User: The target is Carrier domain-containing protein.

Target sequence: MILKEQLISVIYQAIDEVNAVLPPDQQLEKSIHTVLFGESGKLDSLGLVNMIVTTEQKIEENFGIAITLADEKAMSQRNSPFRTVESLAEYIPQLITERQHA

Starting nanobody, numbered sequentially along the chain: EVQLVESGGGLVQPGGSLRLSCAASGRRPSNYDTGWFRQAPGKGRELVASILSPPDAPYYPDSVEGRFTISRDNAKRMVYLQMNSLRAEDTAVYYCAAVVRVSELQKRVYWGQGTQVTVSS

Here is the predicted structure of the unmutated complex.
């Protein structure tokens, strides 16, 4: 079972990689409250896709699980699981569980 | 629904150039964001160029800035990536992506199938 705290750590690794290629004023804060997608977020649409695919990579590196996060639900502004770091960390275990039982 | 097809990949020597094309078909978006991602062997996908609509300004990470140029021809439904001064580390499968608003509150990502670029002596 993958713990929320482990996923938060993995998401922070993805943030570090994304930040390495962003200007300082566009860099993401490493916090569970950091907005990834939505009105108050710093990422544009392609930046969000980049964050999502980087997170997919870090999950595979850390847990050996290949998942797809870049789908229609991730791009919904309302109730997006990608709204914040915390909401993403809560969504990923649900997606992994659904995939394992599917 | 949008379908994307990449072309223009191939084998090239270091220092060479390639021009990738991404053809879009299906429902037209008049305003959509587009970009190129690449996936090197054993690694994840990474953004290498984007162009938003608006403001239609291109963006590049430092690893490719000055070497790669993204452009878009809306009349032809084409997006291009001009890659110059290619290096071995540019070897990857290159994917085009489009982010299309499908409703006021919802966007969808479309991916192409990818085109292989190999930079080798």
């Amino acid at each position: 079972m993958i713990l929320k705290e482990q996923l938060i750590s993995v998401i922070y690794q993805a943030i570090d990689e994304v930040n390495a290629v962003l200007p300082p004023d566009q860099q993401l804060e490493k916090s569970i409250h950091t907005v990834l997608f939505g009105e108050s977020g710093k990422l544009d649409s392609l930046g969000l896709v980049n964050m999502i695919v980087t997170t997919e990579q870090k999950i595979e590196e850390n847990f050996g699980i290949a998942i797809t996060l870049a789908d229609e639900k991730a791009m919904s502004q309302r109730n997006s699981p990608f709204r914040t770091v915390e909401s993403l960390a809560e969504y990923i275990p649900q997606l992994i569980t659904e995939r394992q039982h599917a | 629904e949008v379908q994307l097809v990449e072309s223009g990949g191939g084998l090239v020597q270091p220092g060479g150039s390639l021009r990738l094309s991404c053809a879009a078909s299906g429902r037209r978006p008049s305003n959509y964001d587009t970009g190129w991602f690449r996936q090197a062997p054993g690694k994840g996908r990474e953004l290498v160029a984007s162009i938003l609509s608006p403001p239609d300004a291109p963006y590049y990470p430092d690893s490719v800035e000055g070497r790669f140029t993204i452009s878009r021809d809306n009349a032809k439904r084409m997006v291009y990536l001009q890659m110059n001064s290619l290096r071995a580390e540019d070897t990857a499968v290159y994917y085009c992506a489009a982010v299309v608003r499908v409703s006021e509150l919802q966007k969808r990502v479309y991916w192409g199938q990818g085109t292989q670029v190999t930079v080798s002596s």

Model: All structures and outcomes here come from computer prediction, with nothing measured in a laboratory.

User: What happens with serine in place of Gly35 in CDR1, plus glycine in place of Val99 and leucine in place of Val109 in CDR3?

Model: This mutant is a much poorer predicted binder. Originally, Gly35 grazes target Leu46, Val99 rests against target Ser45, and Val109 meets target Val49 and Met75. The mutant has no reliably modelled placement, so the responsible substitution is unclear.

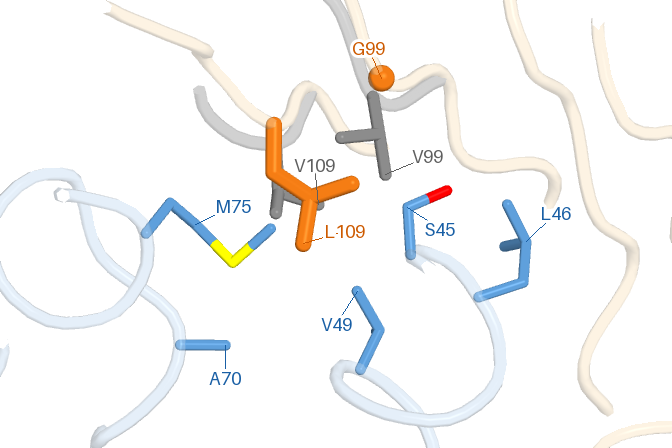
Leu109 and Gly99, overlaid on the earlier pose near target Ser45, Val49 and Met75, with old side chains gray, new ones orange and target residues blue. Each close-up shows one of several predicted models, with close polar atoms joined by dashes; the description keeps to bonds found in a majority of the models.

User: What about histidine in place of Gly35 alone?

Model: Predicted binding is greatly reduced. Histidine hydrogen-bonds to target Ser45 and touches Leu46 and Val49, but the nanobody shifts. Its framework Phe37 loses target Leu46 and Asn50, and its Leu47 loses a backbone hydrogen bond to Asn50. The ring probably needs more room than this spot offers.

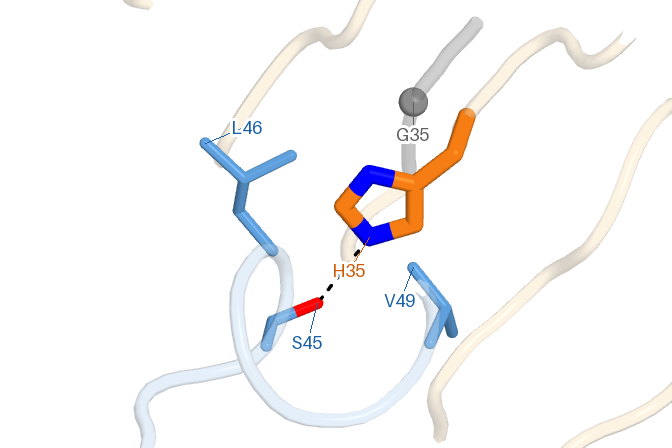
Histidine in place of Gly35, beside target Ser45, Leu46 and Val49.

User: And isoleucine in place of Asp33, in CDR1?

Model: It is predicted to be very harmful, leaving no dependable model of the complex. Aspartate hydrogen-bonds to target Ser45. Isoleucine's hydrocarbon side chain cannot, which may explain the loss.

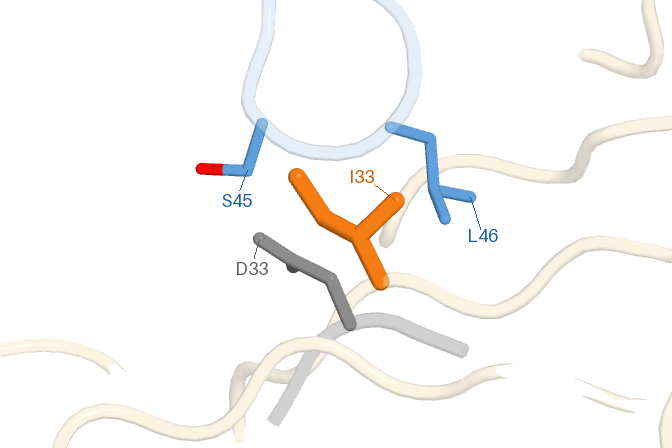
Isoleucine in place of Asp33, with target Ser45 and Leu46.

User: How about phenylalanine in place of Tyr59 in CDR2, with arginine in place of Gln106 in CDR3?

Model: The modelled interface improves, making this the best design so far. Tyr59's hydrogen bond to the backbone of target Val21 goes, as does Gln106's to target Glu72. Phenylalanine only brushes Val21, and arginine only brushes target Ser76. These contacts don't explain the gain, and neither substitution can be credited alone.

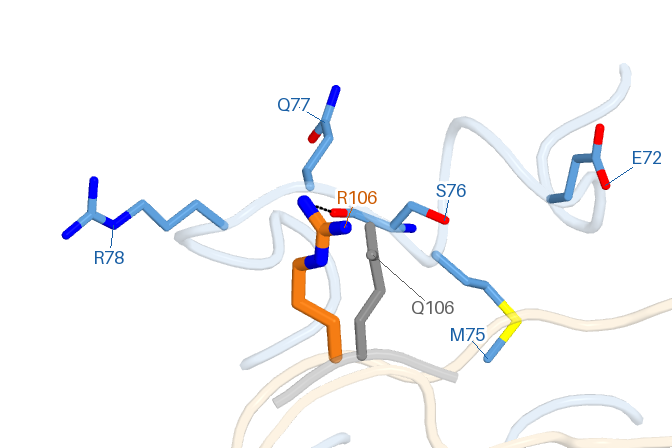
Arginine in place of Gln106, near target Glu72, Ser76 and Arg78.

User: What does lysine in place of Arg108 in CDR3 do?

Model: Predicted binding is essentially unchanged, and Arg108 stays. Both side chains lie against target Glu72, and lysine adds a salt bridge to it. Such pairs may gain little when they compete with water.

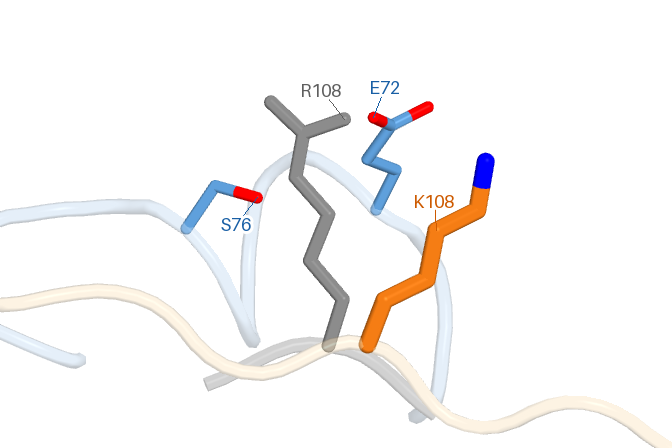
Lysine in place of Arg108, with target Glu72 and Ser76.

User: Suppose we put asparagine in place of Gly35 and serine in place of Arg106?

Model: The result is a far poorer predicted binder. The old residues only skim target Leu46 and Ser76, respectively, and the mutant cannot be positioned with confidence. Crowding at binder position 35 would fit the histidine result, though serine may contribute.

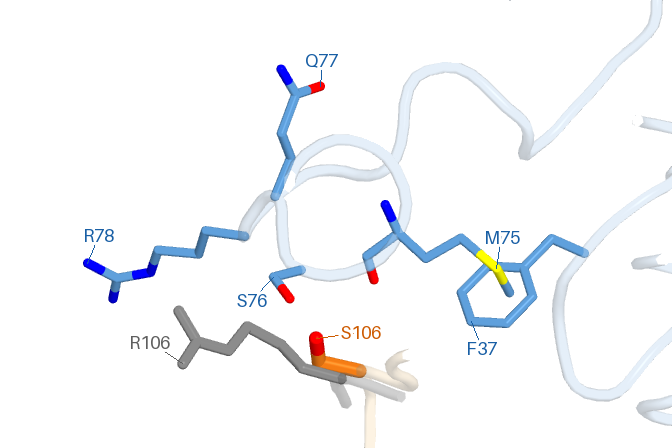
Serine in place of Arg106, overlaid on the earlier pose near target Ser76, Gln77 and Arg78.

User: What about leucine in place of Lys107, in CDR3?

Model: Predicted binding is improved, and this becomes the best design so far. Lysine hardly reaches target Met75. Leucine settles against target Phe37 and Ser45, while its backbone hydrogen-bonds to those of Met75 and Ser76. The binder's Arg106 also gains target Gln77 and Arg78. A nonpolar side chain against the aromatic ring plausibly steadies the loop.

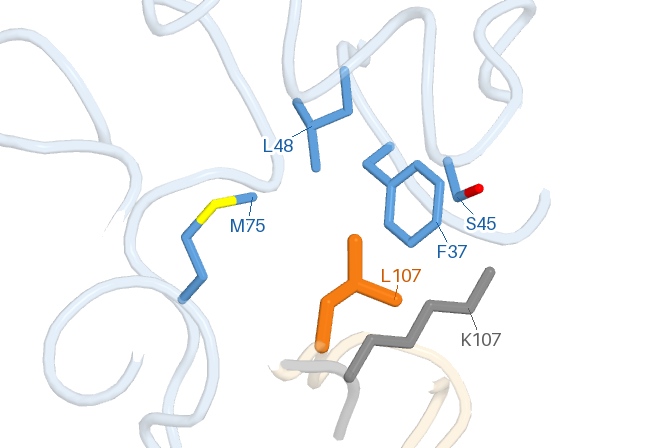
Leucine in place of Lys107, among target Phe37, Ser45, Leu48 and Met75.

User: And threonine in place of Leu107?

Model: The modelled interface deteriorates. Threonine keeps only a faint touch on target Met75, losing leucine's contacts with target Phe37 and Ser45 and its backbone hydrogen bonds. It is probably too short and polar for this patch.

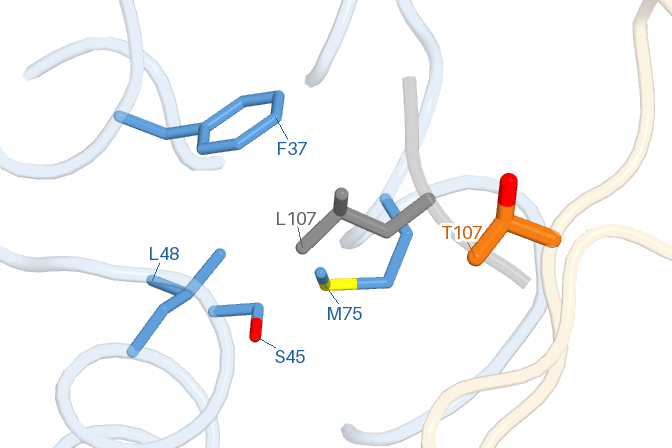
Threonine in place of Leu107, near target Phe37, Ser45 and Met75.

User: What of leucine in place of Asp33, asparagine in place of Leu52 in CDR2, and lysine in place of Arg101 in CDR3?

Model: Together they are predicted to be very harmful, and no trustworthy arrangement emerges. Beforehand, Asp33 hydrogen-bonds to target Ser45, Leu52 touches target Asp44, and Arg101 lies against target Phe37. Losing that hydrogen bond is a suspect, as with isoleucine, but is not isolated here.

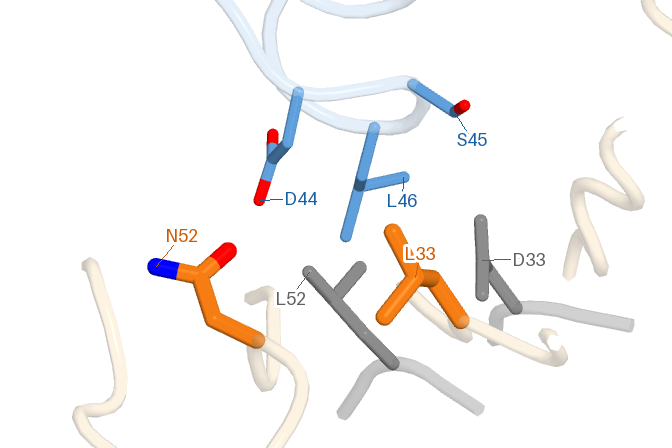
Leucine in place of Asp33 and asparagine in place of Leu52, with target Asp44, Ser45 and Leu46.

User: How do lysine in place of Leu52 and aspartate in place of Leu107 fare?

Model: Predicted binding is sharply reduced. Lysine adds a salt bridge to target Asp44, and aspartate hydrogen-bonds to target Ser45. However, Leu107's contact with target Phe37 and its backbone pairing disappear. The binder's Asp33 also loses its bond to Ser45 and sits near the like-charged Asp44. The new polar contacts apparently cannot compensate.

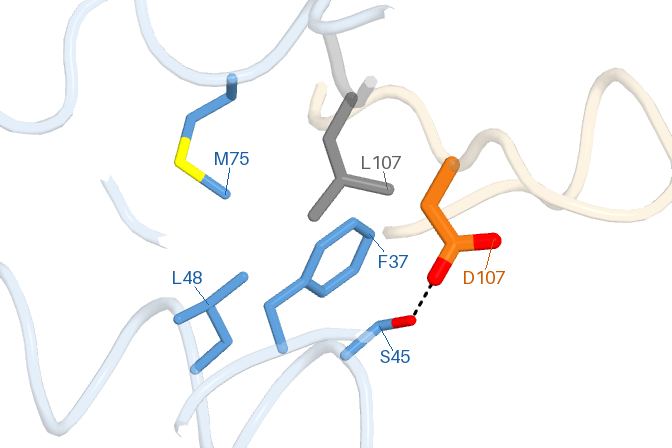
Aspartate in place of Leu107, near target Phe37, Ser45 and Met75.

User: What about serine in place of Pro29 in CDR1, histidine in place of Arg101, and leucine in place of Val109?

Model: This mutant is a better predicted binder and is now the best design so far. Neither residue at position 29 contacts the target steadily, and histidine touches target Phe37 more lightly than arginine does. Leu109 keeps target Val49 and Met75 and adds Ala70, perhaps filling that hydrophobic patch better, though the three substitutions share the credit. Elsewhere, binder Phe59 gains target Leu22, and Leu107 trades target Ser45 for Met75.

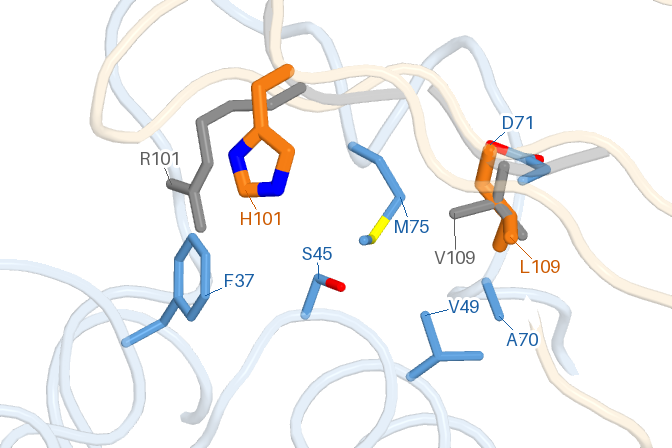
Leucine in place of Val109 and histidine in place of Arg101, with target Phe37, Val49, Ala70 and Met75.

User: And valine in place of Phe59, glycine in place of Leu109, and glutamine in place of Tyr110 in CDR3?

Model: The modelled interface deteriorates badly. Valine loses target Leu22 and just grazes Val21. Glycine gives up target Val49, Ala70 and Met75. Glutamine skims target Glu72, where tyrosine has no steady contact. Stripping hydrophobic bulk from two patches is the likely cost.

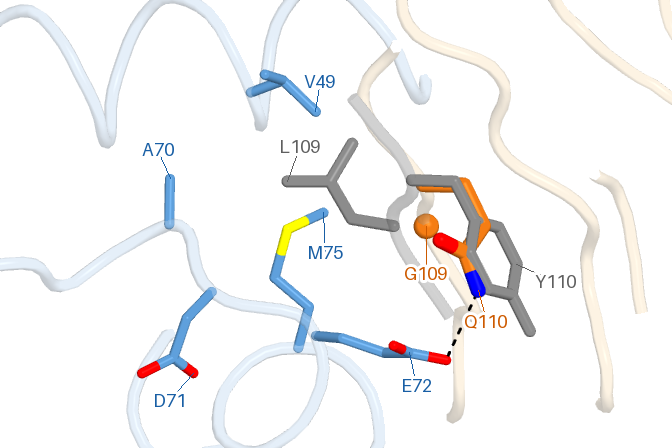
Glycine in place of Leu109 and glutamine in place of Tyr110, near target Val49, Ala70, Glu72 and Met75.

User: What does arginine in place of Leu107 do?

Model: It is predicted to be harmful. Arginine preserves the contacts with target Phe37 and Met75 and the backbone pairing, so local contacts don't explain the drop. Farther away, binder Leu47 and Val99 lose target Leu46, and Phe59 lets go of target Leu22. The long, charged side chain may disturb how the nanobody sits.

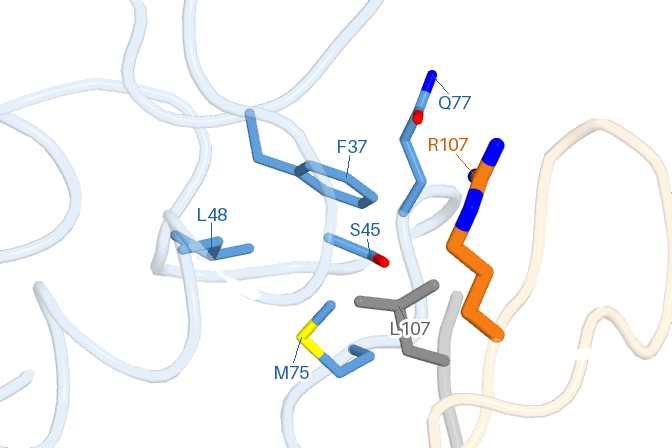
Arginine in place of Leu107, near target Phe37, Met75 and Gln77.

User: What about alanine in place of Gly35?

Model: Predicted binding is reduced. Alanine meets target Leu46 more fully than glycine does, but the binder's Phe37 and Leu47 both lose that residue. Even a methyl group seems to take up space that Leu46 needs.

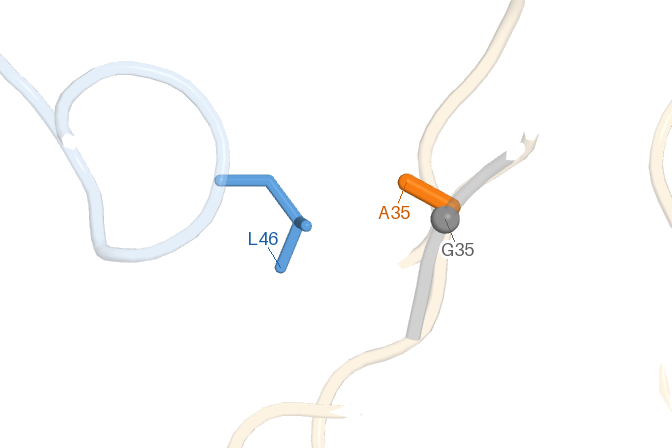
Alanine in place of Gly35, beside target Leu46.

User: How about valine in place of Thr34 in CDR1, with phenylalanine in place of Val99?

Model: This is a much poorer predicted binder. Position 34 grazes target Leu46 either way. Phenylalanine keeps target Ser45 and reaches Phe37, Val49 and Met75, but loses Leu46. Binder Phe59, Leu105 and Arg106 also shed contacts, suggesting that the ring pushes the surfaces out of fit.

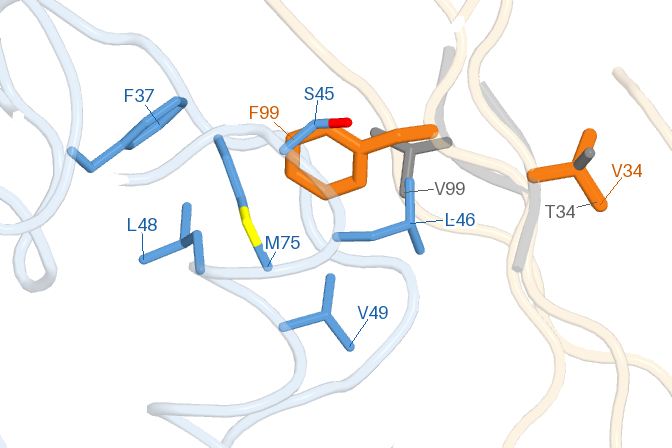
Phenylalanine in place of Val99 and valine in place of Thr34, with target Phe37, Ser45, Leu46, Val49 and Met75.

User: And serine in place of Val99, serine in place of Arg106, and glutamine in place of Leu107?

Model: Predicted binding is heavily reduced. Ser99 has only a weak hold on target Ser45 and Leu46. Ser106 loses arginine's hydrogen bond to the backbone of target Ser76 and its close contact with Ser76 through Arg78. Gln107 still touches target Phe37 and Met75, but keeps backbone pairing only with Ser76. CDR3 appears to loosen, with no single substitution identifiable as the cause.

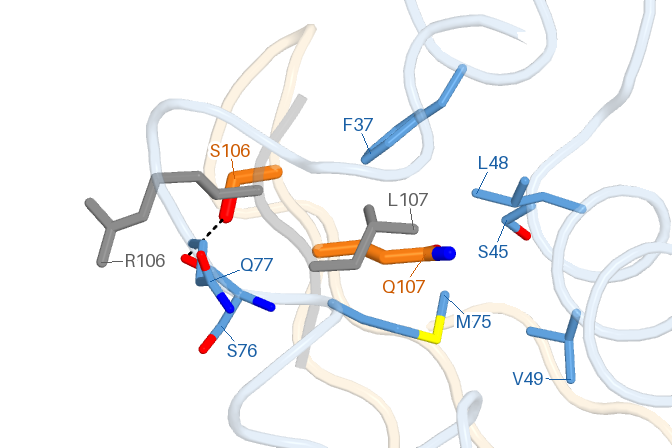
Glutamine in place of Leu107 and serine in place of Arg106, near target Phe37, Met75, Ser76 and Gln77.

User: What does valine in place of Thr34 do by itself?

Model: It is predicted to be harmless but brings no gain, so Thr34 stays. The two similarly shaped side chains both just brush target Leu46. This points to Phe99 as the problem in the earlier pair.

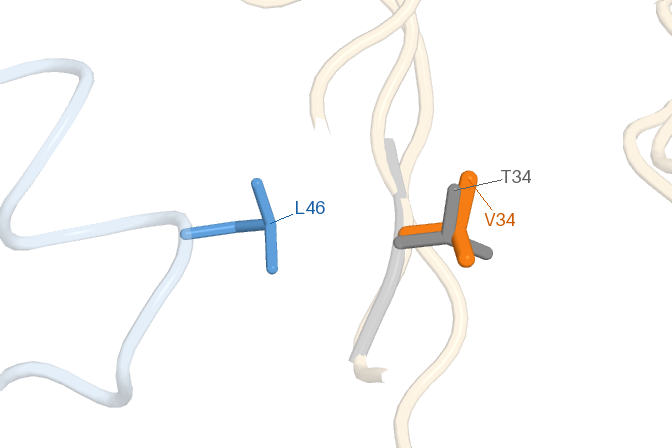
Valine in place of Thr34, beside target Leu46.

User: What about glutamate in place of Asp33, tyrosine in place of Leu52, and asparagine in place of Phe59?

Model: The modelled interface deteriorates severely. Glutamate retains the hydrogen bond to target Ser45 and the contact with Leu46. Tyrosine, however, touches target Asp44 less than leucine does, asparagine loses target Leu22, and binder Leu47 slips off Leu46. Keeping the hydrogen bond is apparently not enough when the surrounding fit loosens.

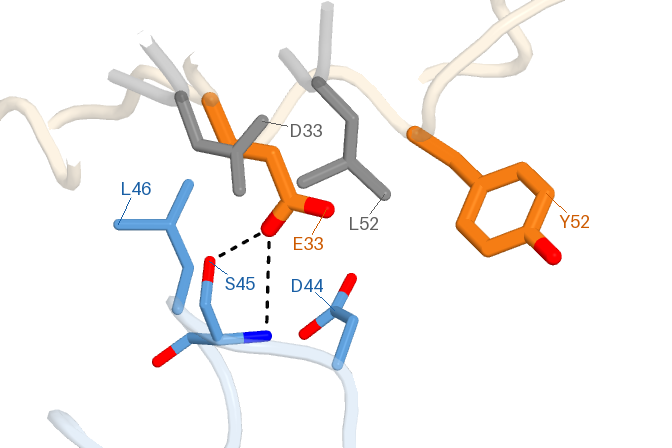
Glutamate in place of Asp33 and tyrosine in place of Leu52, with target Asp44, Ser45 and Leu46.

User: Which design is best overall, and what does this target want?

Model: The best design carries Ser29, Phe59, His101, Arg106, Leu107 and Leu109. It is a far better predicted binder than the start, with a confidently modelled interface.

Its sequence: EVQLVESGGGLVQPGGSLRLSCAASGRRSSNYDTGWFRQAPGKGRELVASILSPPDAPFYPDSVEGRFTISRDNAKRMVYLQMNSLRAEDTAVYYCAAVVHVSELRLRLYWGQGTQVTVSS

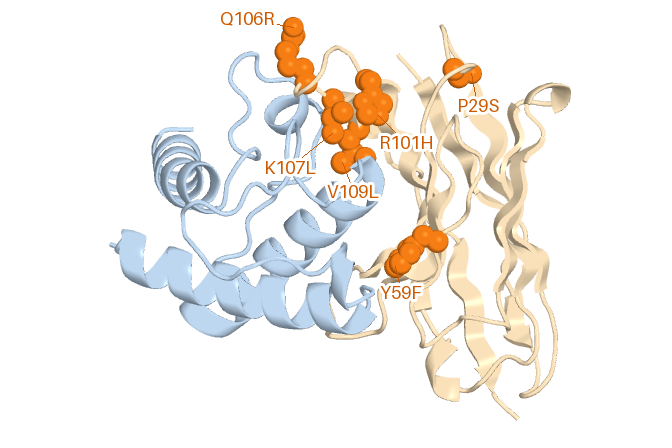
The whole final complex, with the target pale blue, the binder pale orange and side chains that differ from the start as orange spheres.

The predictions favor hydrophobic cover for the target's helical Leu46, Val49 and Val53. This comes largely from the binder's framework Phe37, Leu47 and Trp111, which no mutant varies. Near target Ser45 and Leu46, they favor Asp33 as a hydrogen-bond partner, a compact Val99, and glycine at position 35 to leave room.

In CDR3, they most clearly favor leucine at position 107, against target Phe37 and Met75, with its backbone paired to Met75 and Ser76. With less certainty, since these residues change only alongside others, they favor binder Leu109 over target Val49, Ala70 and Met75, Arg106 along target Ser76 to Arg78, Phe59 against target Leu22, and Leu52 beside target Asp44.

They argue against any side chain at binder position 35, a nonpolar residue at 33, a bulky ring at 99, and polar or charged residues at 107. Neither mutant with an added salt bridge improves predicted binding, so close fit appears to matter more here than extra charge pairing.